# Designing a minibinder against ClpS

The target was the ATP-dependent Clp protease adapter ClpS from Sinorhizobium, and the binder was a helical protein of 86 residues.

Target sequence: MSDNDAAAKPKIKTKPKLERPRLYKVMLVNDDYTPREFVVMVLKAVFHMSEETGYRVMMTAHKLGTSVVVVCARDIAESKAKEATELGKEAGFPLLFTTEPEE

Starting binder sequence: SIREMERELKRLIREARRLRREMKQNGIDPDILESVRAMIRRLARRARRATSEREFRQLISMAEAWIRLTRALLRLQRRRQRRRRR

The site was a mostly helical face of the target. It offered nonpolar side chains, including F38, M41, A45, L87 and the loop residue F93, bordered by the charged E37, K44, K80, E83 and E90. The starting binder met it with its second helix, through D31, I32 and S35, and its third, through residues from M62 to R80.

All structures and binding effects here were computed rather than measured, and the predictions may be mistaken. Each step mutated the incumbent, meaning the best design so far, and was compared with it.

## 1. D31→A and R42→V

Set against the incumbent, the variant with D31→A and R42→V was predicted to be a far weaker binder. Both positions lay on the binder's second helix. D31 had formed a salt bridge with target K44, whereas alanine managed only a backbone hydrogen bond to it. R42 had grazed target E37, and valine made no steady contact.

Each mutation removed a charge that complemented a nearby target residue, and valine is also a poorer helix former than arginine. Either change could have contributed to the loss. The starting design remained the incumbent.

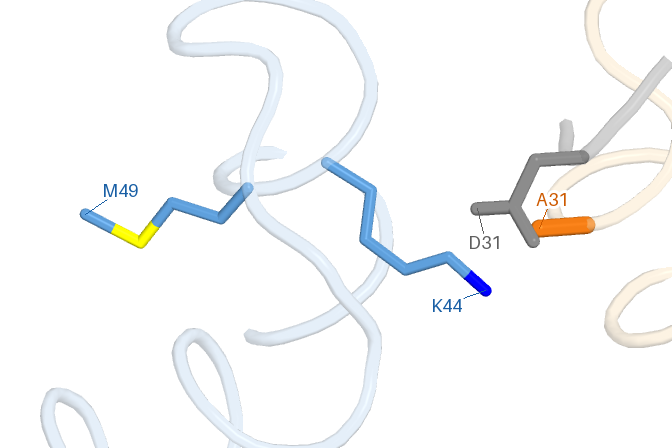
D31→A near target K44 and M49, with the old side chain in gray, the new one in orange and target residues in blue. Throughout, dashed lines are the polar contacts of just the one model drawn; the description keeps to bonds found in a majority of the models.

## 2. I32→S

Following I32→S, the complex showed severely impaired binding in the prediction. The binder's isoleucine had rested against target M41, K44 and A45, and with serine there the binder could not be placed reliably. A small hydroxyl side chain covers little nonpolar surface and is costly to bury, which suggested that this spot needed a hydrophobic residue. The mutation was discarded.

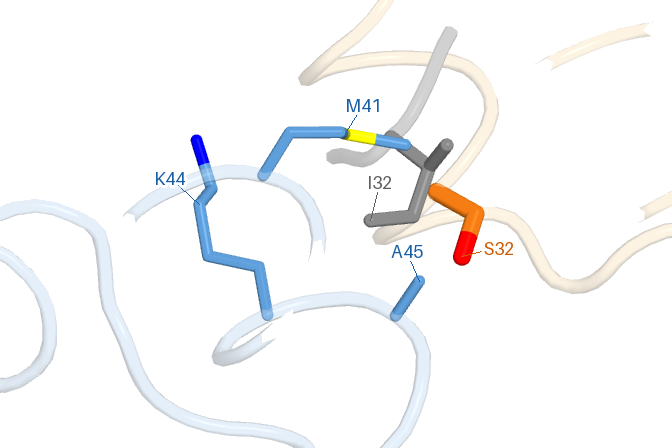
I32→S with target M41, K44 and A45.

## 3. I32→V

The mutation I32→V was probably neutral for computed binding. Valine, one carbon smaller than isoleucine, still met target A45 but no longer reached M41 or K44. The neighboring binder residue D31 also lost its salt bridge to target K44.

Beside the serine result, this implied that nonpolar character mattered more at position 32 than full reach. It also suggested that the D31 salt bridge was dispensable. With no gain on offer, I32 stayed.

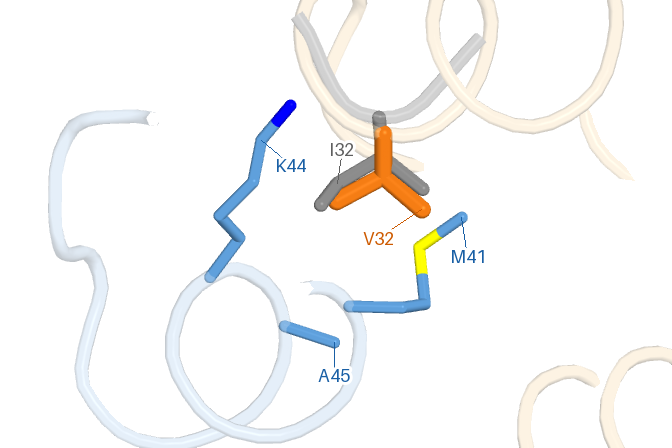
I32→V with target M41, K44 and A45.

## 4. R49→E

Given R49→E, the variant was expected to roughly equal the incumbent in binding. Neither the arginine nor the glutamate at this position on the binder's second helix made a lasting contact with the target. A charge reversal is chemically drastic, but this one was apparently too far from the interface to matter. It was not carried forward.

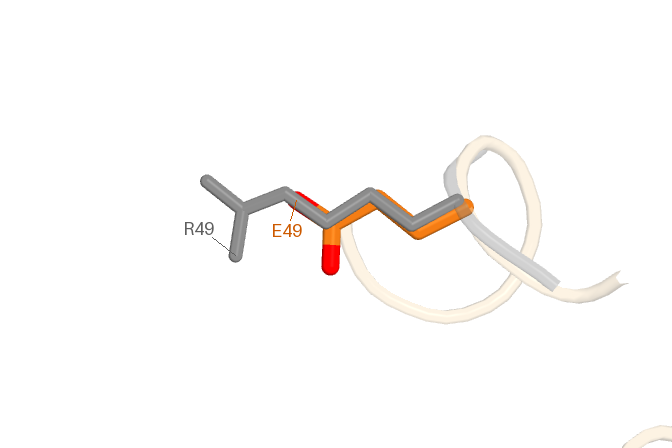
R49→E, with no target residue close enough to be drawn.

## 5. R68→W and L73→Y

There was reason to expect that R68→W and L73→Y together made binding much weaker. On the binder's third helix, R68 had lain against target E90 and A91 and hydrogen-bonded to their backbone. L73 had nestled against target A45 and L87. The double mutant had no trustworthy docked arrangement.

Tryptophan lacks the flexible reach of arginine, and tyrosine brings a rigid ring and a hydroxyl to a site that had held leucine. Crowding was plausible at either position, though the blame could not be divided. Both mutations were dropped.

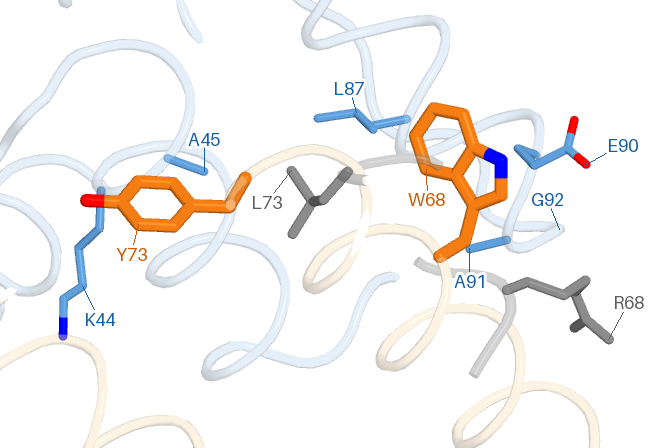
R68→W and L73→Y with target K44, A45, L87, E90, A91 and G92.

## 6. M62→Q and A72→R

Next to the incumbent, the variant with M62→Q and A72→R was modelled to bind far worse. Binder M62 had touched target P35, a contact the more polar glutamine did not keep. Binder A72 had sat against target E90, and the arginine replacing it formed a salt bridge with E90 and leaned on L87. Meanwhile binder R68 lost its backbone hydrogen bonds to target E90 and A91, along with its packing against A91.

A new salt bridge thus did not guarantee a better prediction. The long arginine may have crowded its surroundings, or the loss at position 62 may have been costly. The incumbent was unchanged.

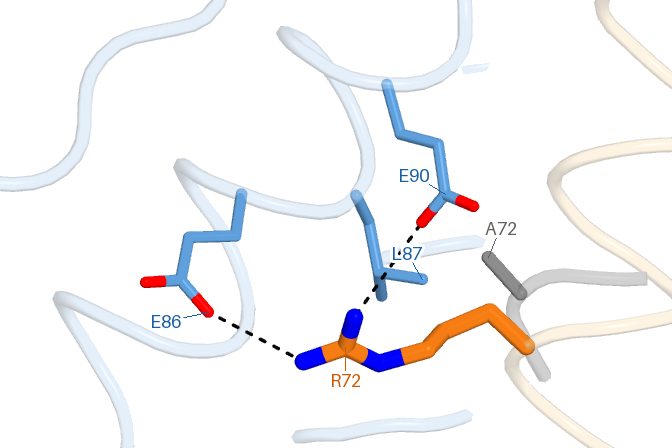
A72→R with target E86, L87 and E90.

## 7. R42→K and A72→G

The variant carrying R42→K and A72→G was predicted to be a stronger binder than the incumbent. Where binder R42 had only brushed target E37, lysine formed a salt bridge with it. Glycine at 72 gave up the alanine's contact with target E90 and only skimmed L87. Binder L76 gained packing against target L87, while R68 lost its backbone hydrogen bonds to target E90 and A91.

Glycine usually destabilizes a helix, but removing a methyl group may have let this one settle closer to the target. The lysine's charge pairing was an equally reasonable explanation, and neither mutation was tested alone. The R68 hydrogen bonds had also vanished in step 6, so their loss alone seemed a poor guide to the outcome. This variant became the incumbent.

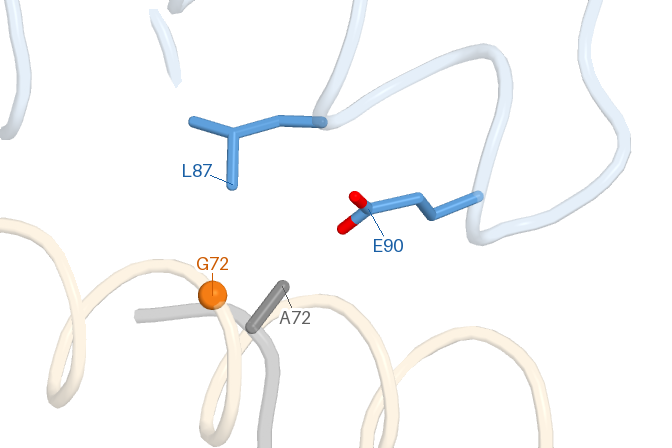
A72→G with target L87 and E90.

## 8. T70→F

Following T70→F, the complex showed improved binding in the prediction. Neither threonine nor phenylalanine at this position on the binder's third helix touched the target consistently. Elsewhere, binder M39 came to rest on target E37, and binder I32 lost contact with target M41.

These contacts did not clearly explain the gain. Replacing a β-branched residue with a large hydrophobic one may have steadied the helix or altered how the binder's helices packed together. F70 joined K42 and G72 in the new incumbent.

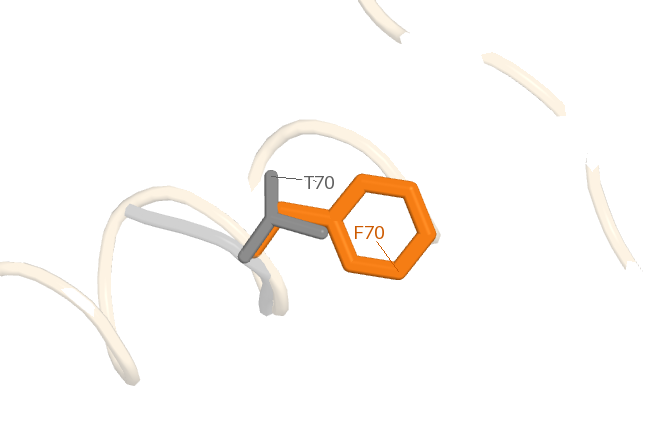
T70→F, with no target residue near enough to appear.

## 9. D31→E

In computed binding, D31→E was probably a neutral change. Glutamate kept the negative charge on the binder, but its longer side chain lay against target K44 without forming the aspartate's salt bridge. As in step 3, that bridge was lost at little apparent cost, so its loss alone was unlikely to explain step 1. D31 was retained.

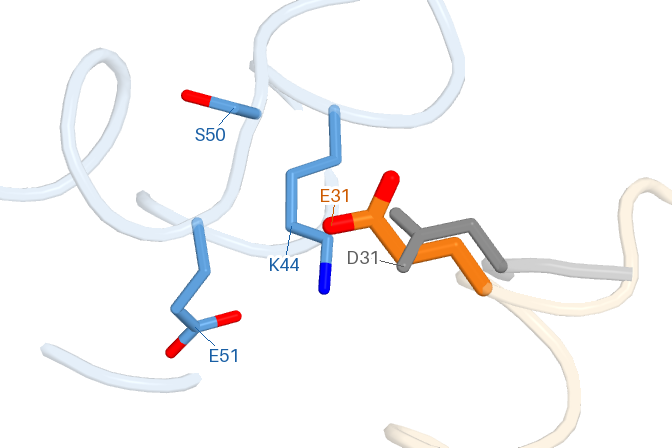
D31→E with target K44, S50 and E51.

## 10. A65→L

Given A65→L, the variant was expected to fall far short of the incumbent. The binder's alanine had touched target F93, and leucine reached P35 and F38 as well. The rest of the interface shifted. Binder M39 gained contact with target M41, and binder R79 formed a salt bridge with target E86. However, binder D31 lost its bridge to target K44, binder W66 came off target M41, and binder R68 no longer packed against target E90.

The likely reading was that leucine acted as a wedge, making contacts of its own while displacing its neighbors. Even a hydrophobic pocket can be overfilled. Alanine stayed.

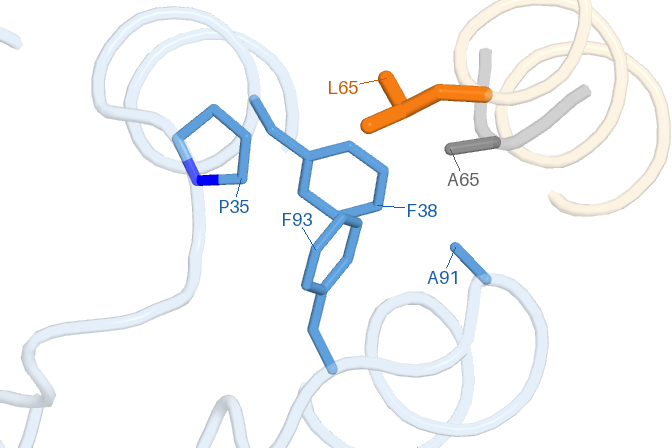
A65→L with target P35, F38, A91 and F93.

## 11. L69→R and R75→E

There was reason to expect much weaker binding from L69→R combined with R75→E. Binder L69 had occupied the middle of the nonpolar patch, against target F38, M41 and L87, while binder R75 by now made only glancing contact with target E90. No dependable pose emerged for the variant.

Burying an arginine among hydrophobic side chains seemed the likelier cause, although a glutamate near target E90 could have added repulsion. Neither mutation was kept.

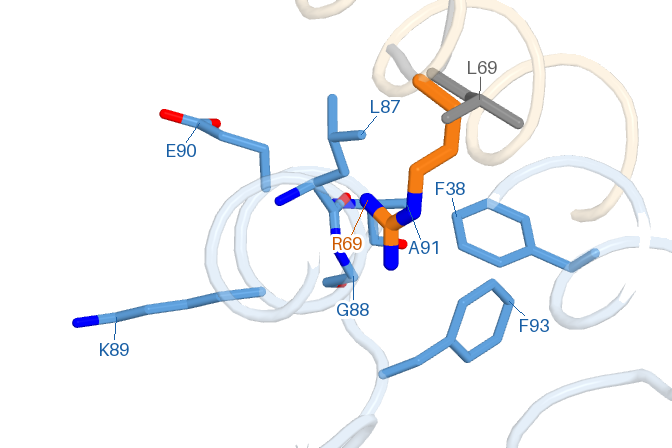
L69→R, with the variant laid onto the earlier design's pose, beside target F38, L87, G88, K89, E90, A91 and F93.

## 12. R68→L and L69→Y

Next to the incumbent, the variant with R68→L and L69→Y was computed to bind far worse. In the incumbent, binder R68 lay against target E90 and A91 and again had a hydrogen bond to the E90 backbone, while L69 met target F38, M41 and L87. With both replaced, the binder's placement became uncertain.

A leucine side chain cannot donate that hydrogen bond, and tyrosine may have been too bulky or too polar for the space at 69. Every replacement at these positions had accompanied a large predicted loss, but always alongside another mutation. The incumbent stood.

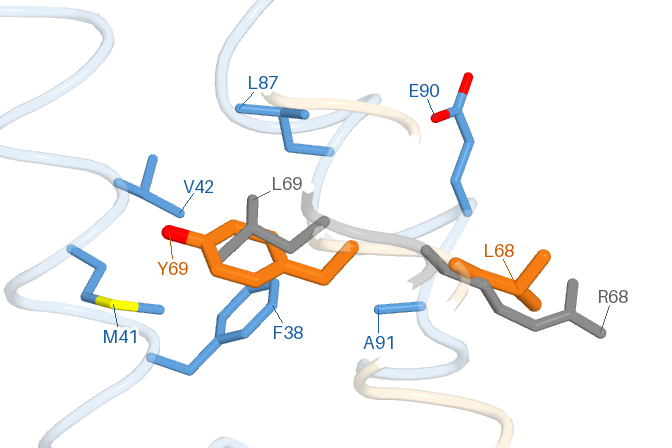
L69→Y and R68→L with target F38, M41, V42, L87, E90 and A91.

## 13. R80→K

Set against the incumbent, the R80→K variant was predicted to be a roughly equivalent binder. Toward the end of the binder's third helix, R80 had formed a salt bridge with target E83 while sitting near the like charge of target K80. The binder's new lysine lost the bridge and remained close to that positive charge. Exposed ion pairs compete with water and often contribute little, which may explain the indifference. R80 was kept.

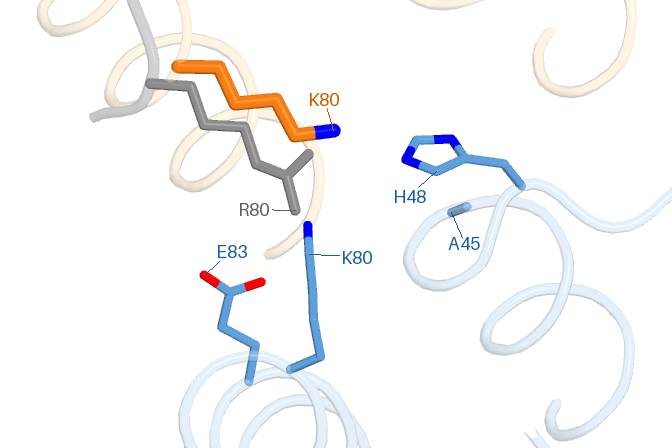
Binder R80→K with target A45, H48, K80 and E83.

## 14. S35→Q and R75→H

Following S35→Q and R75→H, the modelled complex showed impaired binding. Binder S35 had packed against target M41 and hydrogen-bonded to K44. Glutamine did both and added a hydrogen bond to the backbone of target E37. Histidine at 75 lost the arginine's faint contact with target E90. Binder F70 and L73 gained contact with target M41, and binder D31 lost its salt bridge to target K44.

The contacts gave no clear account of the decline. The larger glutamine might have shifted the second helix, or the positive charge at 75 might have helped even without close contact. Both mutations were set aside.

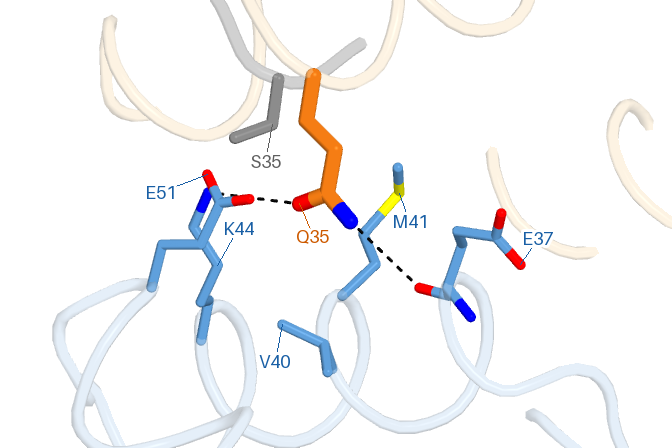
S35→Q with target E37, V40, M41, K44 and E51.

## 15. M39→H and L73→M

The pair M39→H and L73→M was probably neutral for predicted binding. Histidine at binder position 39 lay against target E37, as methionine had. At binder position 73, methionine kept the contact with target A45 but traded L87 for M41. Binder S35 also gained a hydrogen bond to target E51.

Methionine is flexible, nonpolar and similar in size to leucine, so it plausibly adapted to this surface more easily than the tyrosine of step 5. The incumbent kept M39 and L73.

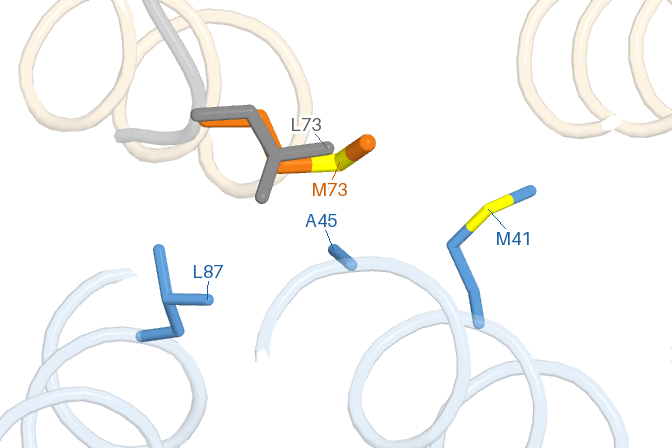
L73→M with target M41, A45 and L87.

## 16. W66→L and R75→N

Given W66→L and R75→N, the variant was expected to bind far less well than the incumbent. The broad ring of binder W66 had spanned target E37, F38 and M41, whereas leucine held no steady contact with the target. Asparagine at binder position 75 likewise lost the slight touch on target E90.

Since tryptophan had covered much more of the target, its removal was probably the main cost. Still, every variant lacking R75 had fared worse, so a contribution from that arginine could not be excluded. Neither mutation was adopted.

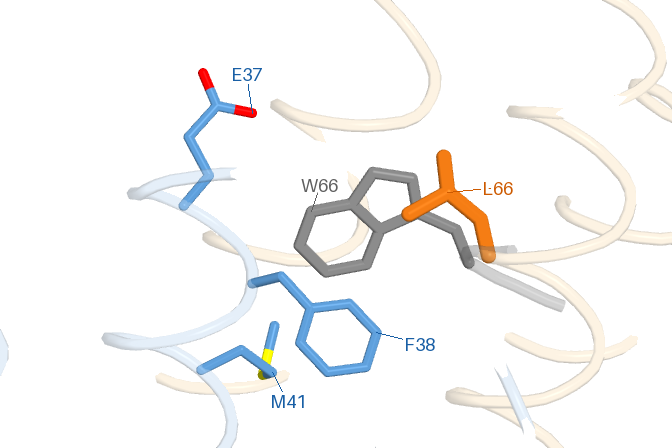
W66→L with target E37, F38 and M41.

## The final design

The best design overall came from step 8 and differed from the start by R42→K, T70→F and A72→G. It was predicted to bind far better than the starting design, and its interface was modelled with confidence.

Final binder sequence: SIREMERELKRLIREARRLRREMKQNGIDPDILESVRAMIRKLARRARRATSEREFRQLISMAEAWIRLFRGLLRLQRRRQRRRRR

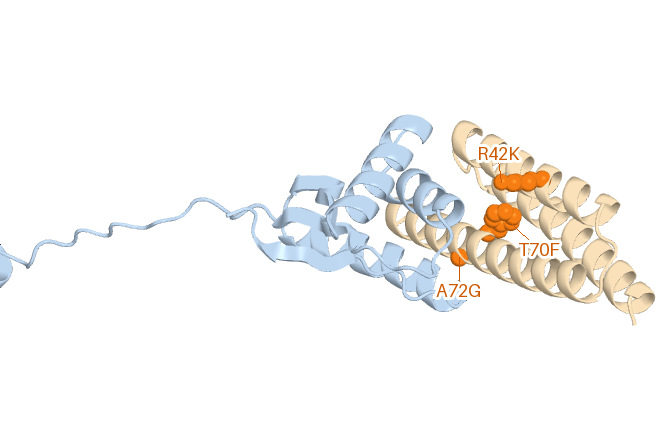
The whole final complex, with the target in pale blue, the binder in pale orange and the side chains that differ from the start as orange spheres.

## What the target wants from a binder

The predictions favored a closely fitted hydrophobic center. Binder W66 supplied a large aromatic ring over target E37, F38 and M41, and binder L69 an aliphatic side chain against F38, M41 and L87. On either side, binder position 32 suited isoleucine or valine against target A45, and position 73 suited leucine or, in a paired change, methionine.

Small residues were favored where space appeared tight: alanine at binder position 65 against target F93, and, on the evidence of paired mutations, glycine at 72 and serine at 35. Phenylalanine at binder position 70 improved predicted binding, apparently indirectly.

Around the rim, the favored design placed K42 by target E37 and R68 by target E90 and A91, and retained R75, though none was tested alone. The salt bridges from binder D31 to target K44 and from binder R80 to target E83 appeared expendable.

The predictions argued against serine at binder position 32 and extra bulk at 65. Less directly, they warned against shrinking W66, putting arginine or tyrosine at 69, putting tyrosine at 73, or enlarging 72 to gain a salt bridge. Preserving the fit of the nonpolar center seemed to matter more than adding contacts.